Reshaping a nanobody against a nuclear transport factor 2 family protein

A histidine on a helix, flanked by aliphatic side chains, is the landmark of this site on a Pseudomonas nuclear transport factor 2 family protein. All structures here are computed, as is every verdict on whether binding rises, falls or holds; nothing is measured.

The target: MSQQENTKLALKYMGFLNTGEIDQALALASDDATFWHPLSGAVGKEELRITLKHAFGLMLTINNNVLSTTAEADRVSLELEFKADLSNGRTYENQYHFMFVIKDGKIHSLKEYVDSGPAKAAFF

The starting nanobody: QVQLVESGGGLVQAGGSLRLSCAASGFEISQALIRWYRQAPGKEREWVAAIDNRTGEIYYADSVKGRFTISRDNAKNTVYLQMNSLKPEDTAVYYCNVLEFSRGLGMFHYWGQGTQVTVSA

Backbone model:
């Protein structure tokens, strides 16, 4: 796939997450895809599905704002802002860098780089 | 502080059963996603089972489906993993894990120290 097609796939994934459509987002990934987060390490597709459904179930609103994209070969990099109003009455805000590796028109891997500390002010 | 303590591991013969406990302190399990993982020597950690206490949904990995049952006791703040029809390939250190969102720290993973399960042929 071209770098432009890879970027569209990554943005489509983020679009599904922005609307809370977890199953549709994960359908864009291969069955053996890996998803990395600094707190969990690499996990598989089913483990991520369970985690995302739980986490997004706590969010009353979700707003992913993609700030920039960069693509080279089979890799797509996204910078984005994330904001969610939570069921406890507070707001979670953070900035993310997502690194996608896309193979055969499917997400093969996704690394989620995020500072896990900024939630402190938003939640307390 | 959040702590998870696993117990109930041991040596058992193939076909036998064990019940693992994951006792939680520092938070209430009633809204938490609690997961069981295992790690055999020389292998990557693998997910085994999960209970989303907010919704009541329970999940199992294909390798244990039908043999393992996850349950909870909110009054004791404890999650259980009943393991039946054990096989030598179930030999591993078993860990519980919690995803915590309500502590104002965002998504937070806490791990227990693990309990050894050994299944002999």
């Amino acid at each position: 796939m071209s770098q432009q097609e890879n970027t569209k796939l990554a943005l489509k994934y983020m679009g599904f997450l922005n609307t809370g459509e977890i199953d549709q987002a994960l359908a864009l990934a291969s069955d053996d895809a890996t998803f990395w987060h600094p707190l969990s390490g690499a996990v598989g597709k089913e483990e991520l599905r369970i985690t995302l459904k739980h986490a997004f179930g706590l969010m009353l609103t979700i707003n992913n704002n993609v700030l920039s994209t960069t693509a080279e070969a089979d890799r797509v990099s996204l910078e984005l802002e994330f904001k969610a109003d939570l069921s406890n009455g507070r707001t979670y805000e953070n900035q993310y860098h997502f690194m996608f590796v896309i193979k055969d028109g499917k997400i093969h891997s996704l690394k989620e780089y995020v500072d896990s500390g900024p939630a402190k002010a938003a939640f307390f | 502080q959040v702590q998870l303590v696993e117990s109930g591991g041991g040596l058992v013969q193939a076909g036998g059963s064990l019940r693992l406990s994951c006792a939680a302190s520092g938070f209430e399990i009633s809204q938490a996603l609690i997961r069981w993982y295992r790690q055999a020597p020389g292998k990557e950690r693998e997910w085994v089972a999960a209970i989303d206490n907010r919704t009541g949904e329970i999940y199992y990995a294909d390798s244990v489906k039908g043999r393992f049952t996850i349950s909870r006791d909110n009054a004791k703040n404890t999650v259980y993993l009943q393991m039946n029809s054990l096989k030598p390939e179930d030999t591993a250190v078993y860990y519980c894990n919690v995803l915590e969102f309500s502590r104002g720290l965002g998504m937070f993973h806490y791990w227990g120290q693990g309990t050894q399960v050994t299944v002999s042929a």

Numbering runs sequentially along each chain, not by an antibody scheme. Mutations are always in the binder, and each mutant is made from the running best, initially the starting nanobody.

Is predicted binding better after Leu33→Phe + Tyr59→Ile + Leu105→Ile + Gly106→His, or not? Not; it is far worse. Originally, binder Leu33 rests on target Ile50 and His54, Tyr59 also meets Ile50, and the two CDR3 residues only graze the target. The mutant has no reliable placement, so its contacts cannot identify a culprit.

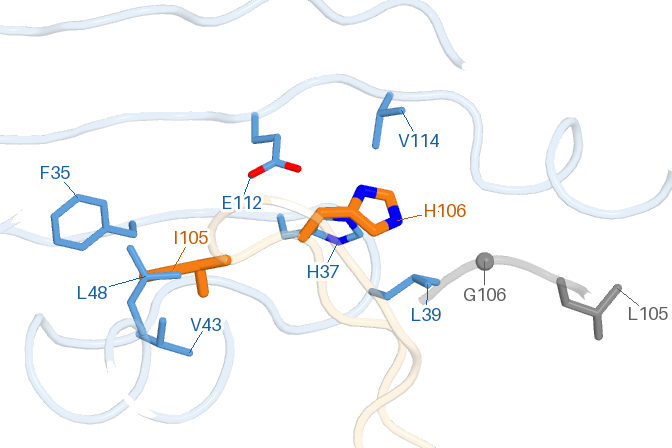
Leu105→Ile + Gly106→His, overlaid on the earlier pose near target His37 and Leu39, with old side chains gray, new ones orange and target residues blue. Each close-up shows one of several predicted models, with close polar atoms joined by dashes; some don't hold up in repeat predictions, and the text doesn't count them.

Should Tyr59→Arg be expected to keep, gain or lose binding? It is likely to lose a great deal. No dependable pose remains. A flexible, charged side chain is probably a poor substitute for the ring that covers target Ile50.

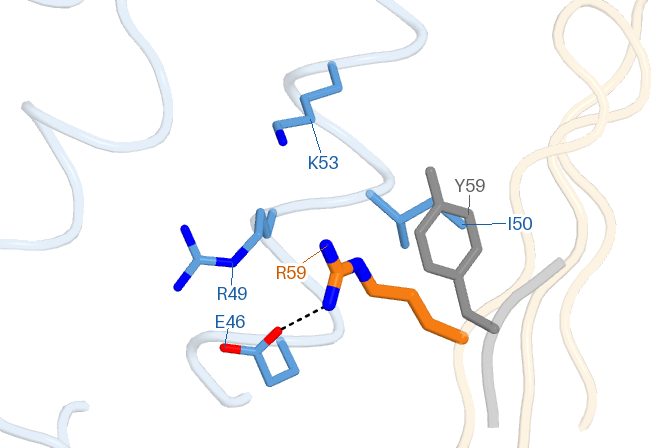
Tyr59→Arg beside target Glu46, Arg49, Ile50 and Lys53.

Claim: Ala32→Val + Tyr59→His + Phe101→Leu + Phe108→Tyr gives a better predicted binder than the running best. Agree or disagree? Disagree; it is modelled as worse. Besides altering the ring against target Ile50, it shrinks binder Phe101, which lies among target Leu58, Met59, Leu86 and Phe123. Either could matter, but the docking is too uncertain to say.

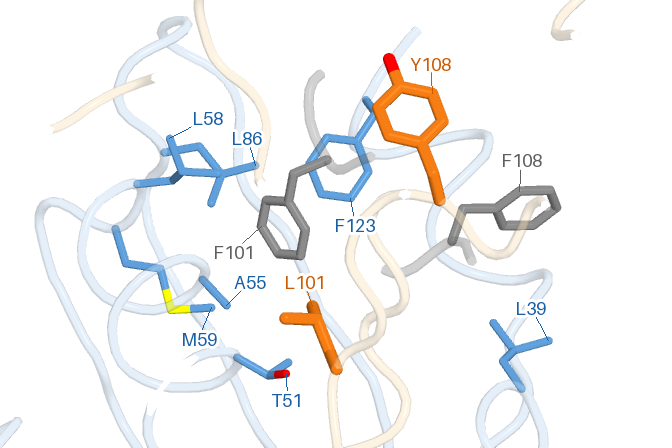
Phe101→Leu + Phe108→Tyr, overlaid on the earlier pose near target Leu39, Leu58 and Phe123.

Does Tyr59→Leu + Leu99→Lys + Leu105→Arg + Phe108→Trp gain or lose predicted affinity? It loses heavily, and no convincing complex emerges. Binder Leu99 originally sits against target Thr51 and His54. Burying a lysine there could be costly, though Tyr59 is also gone.

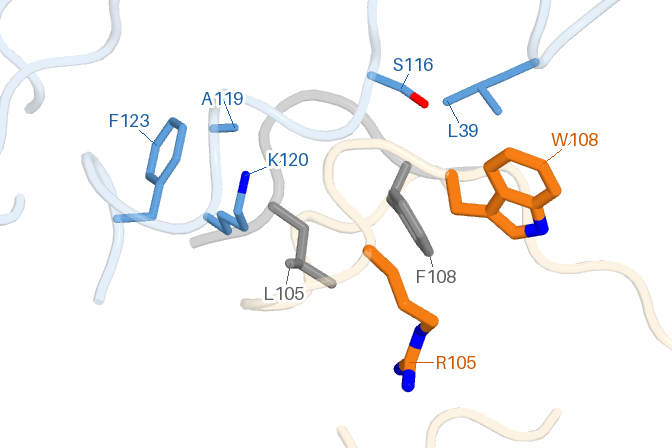
Leu105→Arg + Phe108→Trp, overlaid on the earlier pose near target Leu39, Ala119 and Phe123.

Is Leu33→Asp + Phe101→Trp + Leu105→Arg + Gly106→Lys a computed gain or a loss? Seemingly a large loss, with the pose unresolved. Aspartate puts charge where leucine covered target Ile50, while tryptophan needs more room in the nonpolar patch at target Leu58. Neither explanation is tested separately.

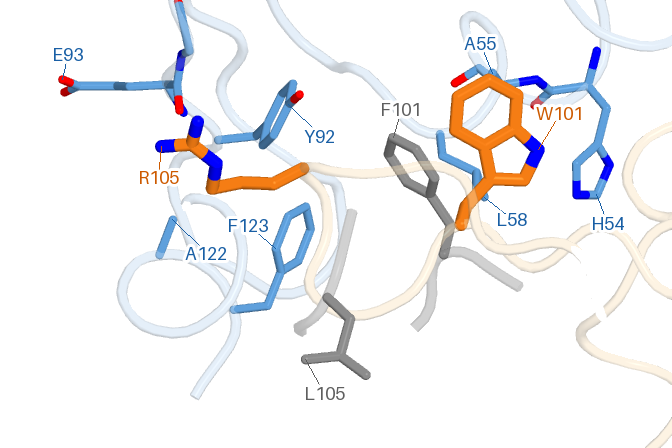
Phe101→Trp + Leu105→Arg, overlaid on the earlier pose near target Leu58, Tyr92 and Phe123.

How does Leu33→Phe compare with the running best in predicted affinity? It falls far short, with no trustworthy pose. Both side chains are hydrophobic, so shape is the likely problem: a rigid ring may not fit where leucine nestles against target Ile50 and His54.

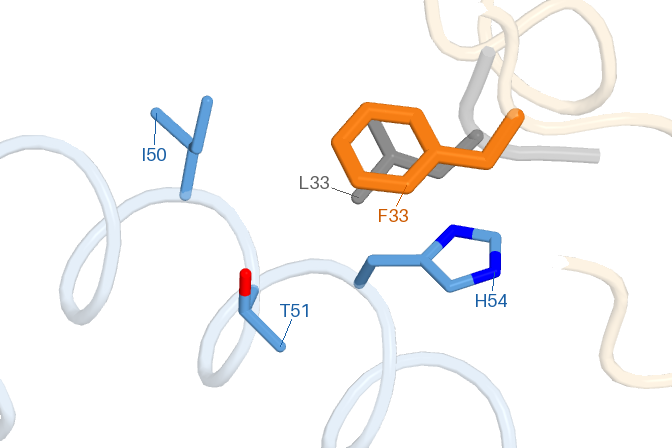
Leu33→Phe beside target Ile50, Thr51 and His54.

Does modelled binding improve with Leu33→Ile + Phe101→Ser + Gly104→Pro + Phe108→Tyr? No, it is much worse, and the binder cannot be placed with confidence. Serine gives up the ring's contact surface against target Leu58 and Met59, and proline constrains the loop, but the four effects cannot be separated.

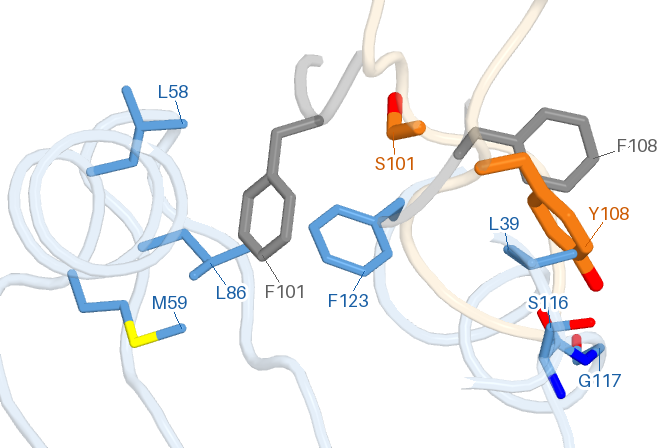
Phe101→Ser + Phe108→Tyr, overlaid on the earlier pose near target Leu39, Leu58 and Met59.

Is Ala32→Tyr + Leu99→Tyr + Met107→Pro + His109→Tyr expected to keep, gain or lose binding? It is likely to gain greatly, and becomes the running best with all four mutations. The pose shifts. Binder Tyr99 keeps leucine's contacts with target Thr51 and His54 and adds Ala55. Pro107 meets target His37, whereas methionine met Thr51. Tyr109 inherits target Leu39 and Ser40, and Tyr32, like alanine, only brushes His54.

Elsewhere, binder Val2 reaches target Phe123, the backbone of binder Ser102 hydrogen-bonds to target Asn88, and binder Arg103 bonds to the backbone of target Ala122. Broader aromatic packing and a stiffer CDR3 may both help, but no one mutation can take the credit.

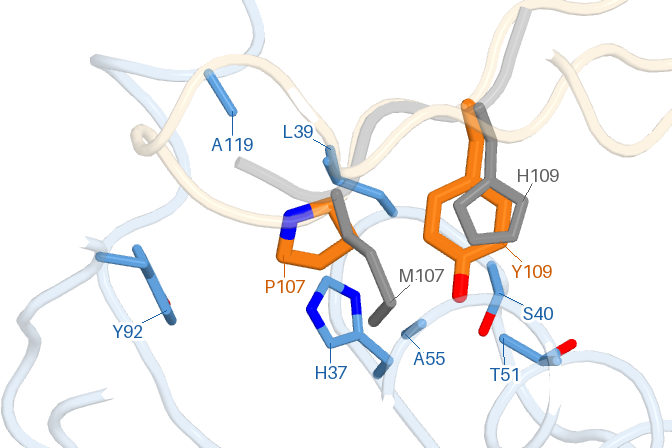
Met107→Pro + His109→Tyr near target His37, Leu39, Ser40 and Thr51.

Claim: Phe101→Tyr + Ser102→Asp + Arg103→Glu + Gly104→Asn improves predicted binding. Agree or disagree? Disagree; it is far worse. Binder Glu103 forms a salt bridge with target Arg90, but arginine's contacts with target Ala122 and Phe123 vanish. Tyr101 lacks phenylalanine's packing against target Leu58 and Leu86, and the bond to target Asn88 goes. The new charge pair apparently cannot repay these losses.

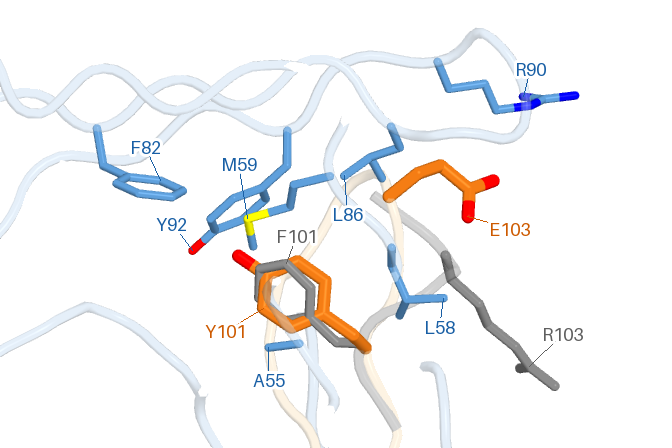
Phe101→Tyr + Arg103→Glu near target Leu58, Met59, Arg90 and Tyr92.

Does Pro107→Trp raise or lower computed affinity? It lowers it sharply. Tryptophan leaves target His37 to lie against Ala55 and Met59 and hydrogen-bond to Tyr96. Meanwhile binder Phe101 loses target Ala55, and Ser102 and Arg103 lose their hydrogen bonds. The bulky ring seems to make its contacts at its neighbours' expense.

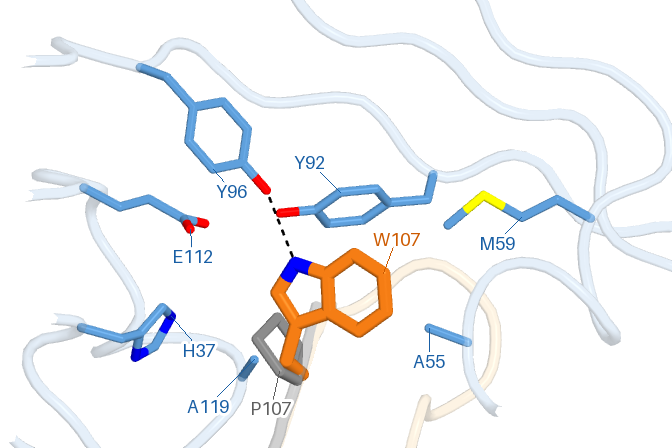
Pro107→Trp near target His37, Ala55, Met59 and Tyr96.

Would Asp52→Gly + Tyr59→Leu + Glu100→Gln + Gly104→Leu be a gain or a loss for predicted binding? Apparently a severe loss, leaving no credible pose. Glycine cannot supply binder Asp52's side-chain hydrogen bond to target His54, and the ring over target Ile50 disappears too. Both are plausible causes.

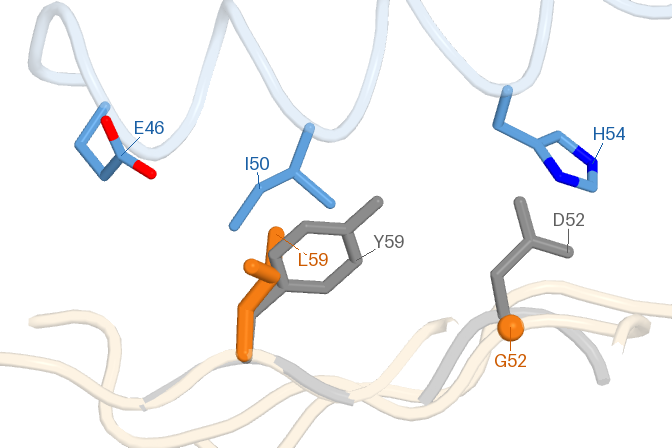
Tyr59→Leu + Asp52→Gly, overlaid on the earlier pose near target Glu46, Ile50 and His54.

How does Gln31→Asn + Arg35→Leu + Pro107→Tyr + Tyr109→Ser measure up in modelled affinity? It falls well below the running best. Binder Arg35 hydrogen-bonded to target Thr51, and Tyr109 covered target Leu39 and Ser40; neither replacement holds a steady contact. Tyr107 leaves target His37 and only skims Leu39. The pose moves, probably because several supports go together.

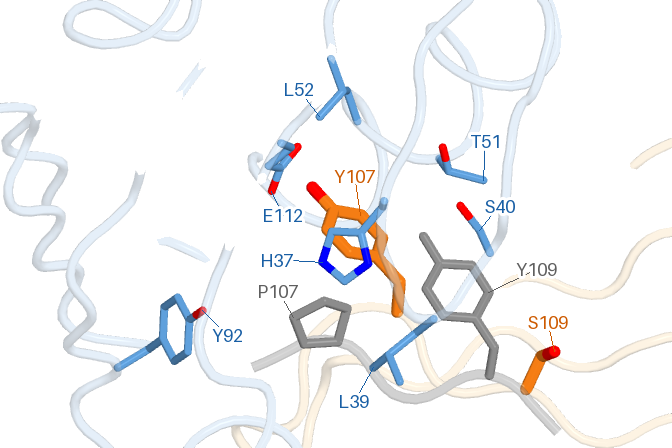
Pro107→Tyr + Tyr109→Ser near target His37, Leu39 and Ser40.

Is binding predicted to be better after Gly104→Trp? No, it is worse. Glycine makes only glancing contacts, whereas tryptophan lies against target Ala122 and Phe123 and hydrogen-bonds to the Ala122 backbone. Yet binder Arg103 loses those same partners, and Leu105 loses target Pro118. The ring seems to displace contacts rather than add to them.

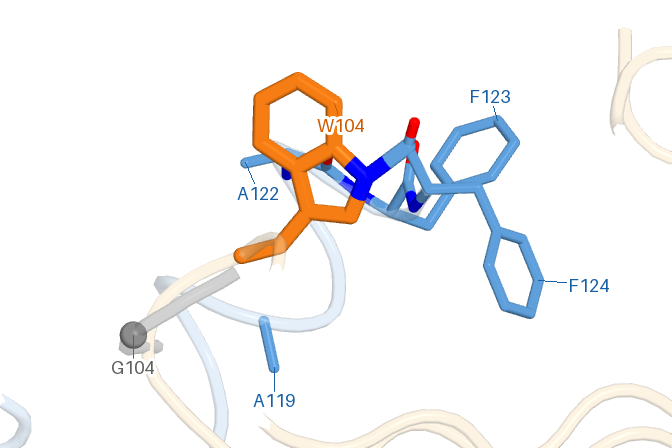
Gly104→Trp near target Ala122 and Phe123, with the old binder overlaid on the new pose.

What is expected of Tyr32→Phe + Asp52→Ser + Arg54→Leu + Tyr99→Thr: binding kept, gained or lost? Lost, by a wide margin. Binder Ser52 still hydrogen-bonds to target His54, Leu54 extends arginine's Leu58 contact to target His54 and Gly57, and Phe32 finds target Phe124. But Thr99 holds none of tyrosine's contacts, the pose shifts, and binder Phe101 leaves target Met59 and Tyr92. Shrinking position 99 is a suspect, though not isolated.

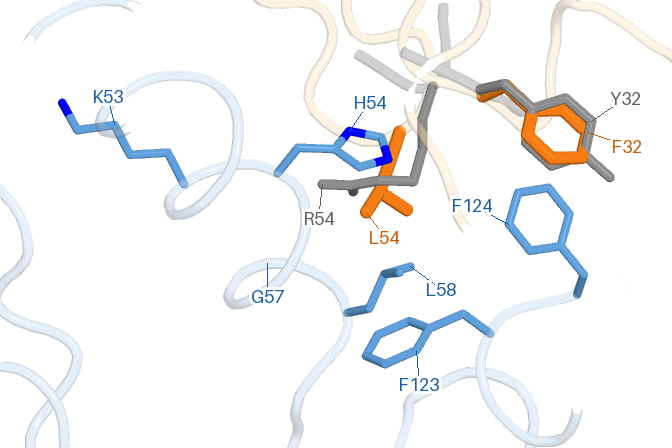
Arg54→Leu + Tyr32→Phe near target His54, Gly57, Leu58 and Phe124.

Claim: Arg35→Lys + Asp52→Pro + Glu100→Ala + Tyr109→Val is computed to beat the running best. Agree or disagree? Disagree; it is much worse, with no settled pose. The replaced side chains hydrogen-bonded to target Thr51 and His54 and leaned on target Phe123, Leu39 and Ser40. Disturbing them all at once leaves the cause open.

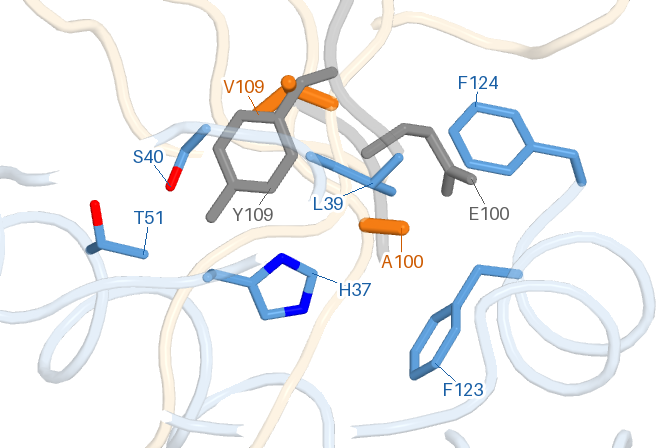
Tyr109→Val + Glu100→Ala near target Leu39, Ser40 and Phe123.

Does Arg54→Asn + Phe101→Tyr + Gly104→Arg + Leu105→Phe gain or lose modelled affinity? It loses substantially. Binder Phe105 adds target Ala122, but Asn54 only grazes target Leu58, and Ser102 and Arg103 lose their hydrogen bonds. Tyr101 reaches target Phe82 while again giving up Leu58 and Leu86, hinting that its hydroxyl ill suits this greasy patch.

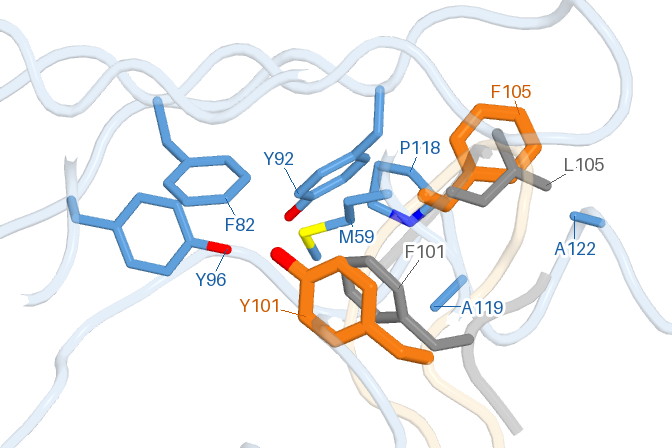
Phe101→Tyr + Leu105→Phe near target Met59, Phe82, Pro118 and Ala122.

Is Arg54→Leu alone a predicted gain or a loss? Seemingly a gain, and it is carried forward. Arginine touched target Leu58; leucine keeps that contact and adds target His54 and Gly57. A compact hydrophobic side chain probably fits this helix face better, since glycine leaves room for close approach. The earlier loss with Leu54 therefore likely came from the accompanying mutations.

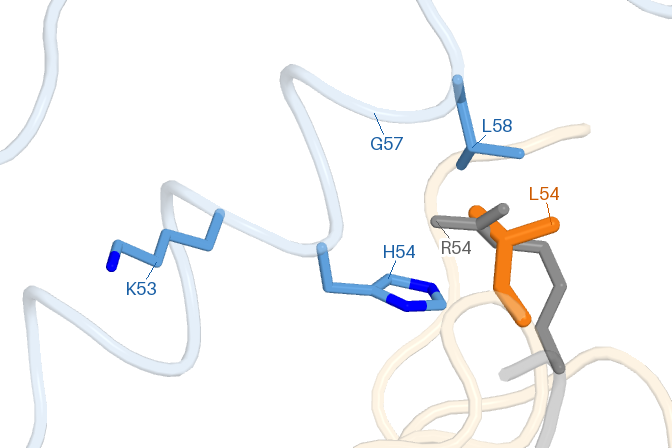
Arg54→Leu beside target Lys53, His54, Gly57 and Leu58.

The best design overall carries Ala32→Tyr + Arg54→Leu + Leu99→Tyr + Met107→Pro + His109→Tyr. It is predicted to bind far better than the starting nanobody, with a confidently modelled interface.

Its sequence: QVQLVESGGGLVQAGGSLRLSCAASGFEISQYLIRWYRQAPGKEREWVAAIDNLTGEIYYADSVKGRFTISRDNAKNTVYLQMNSLKPEDTAVYYCNVYEFSRGLGPFYYWGQGTQVTVSA

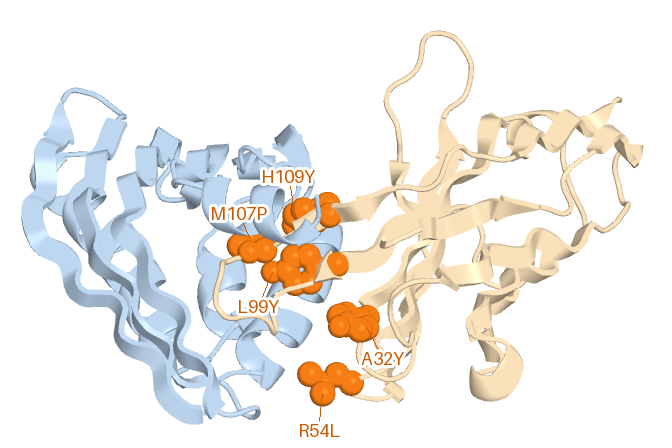
The final complex, with the target pale blue, the binder pale orange and side chains that differ from the start as orange spheres.

The predictions favor close, largely nonpolar coverage of the target helix around His54. Single mutations give the firmest support, pointing to leucine at binder positions 33 and 54 and tyrosine at 59. Combined mutations suggest keeping Tyr99 against target Thr51, His54 and Ala55, and Phe101 against target Leu58, Met59 and Tyr92. Binder Asp52, Arg35 and Tyr37 supply hydrogen bonds to target His54, Thr51 and Glu47, respectively.

Beyond that helix, the favored design sets Pro107 against target His37, Tyr109 against target Leu39 and Ser40, and Val2, Glu100, Arg103 and Phe108 around target Phe123, with glycine at binder position 104. The predictions disfavor phenylalanine at binder position 33, arginine at 59, and tryptophan at 104 or 107, where new contacts come at the cost of existing ones.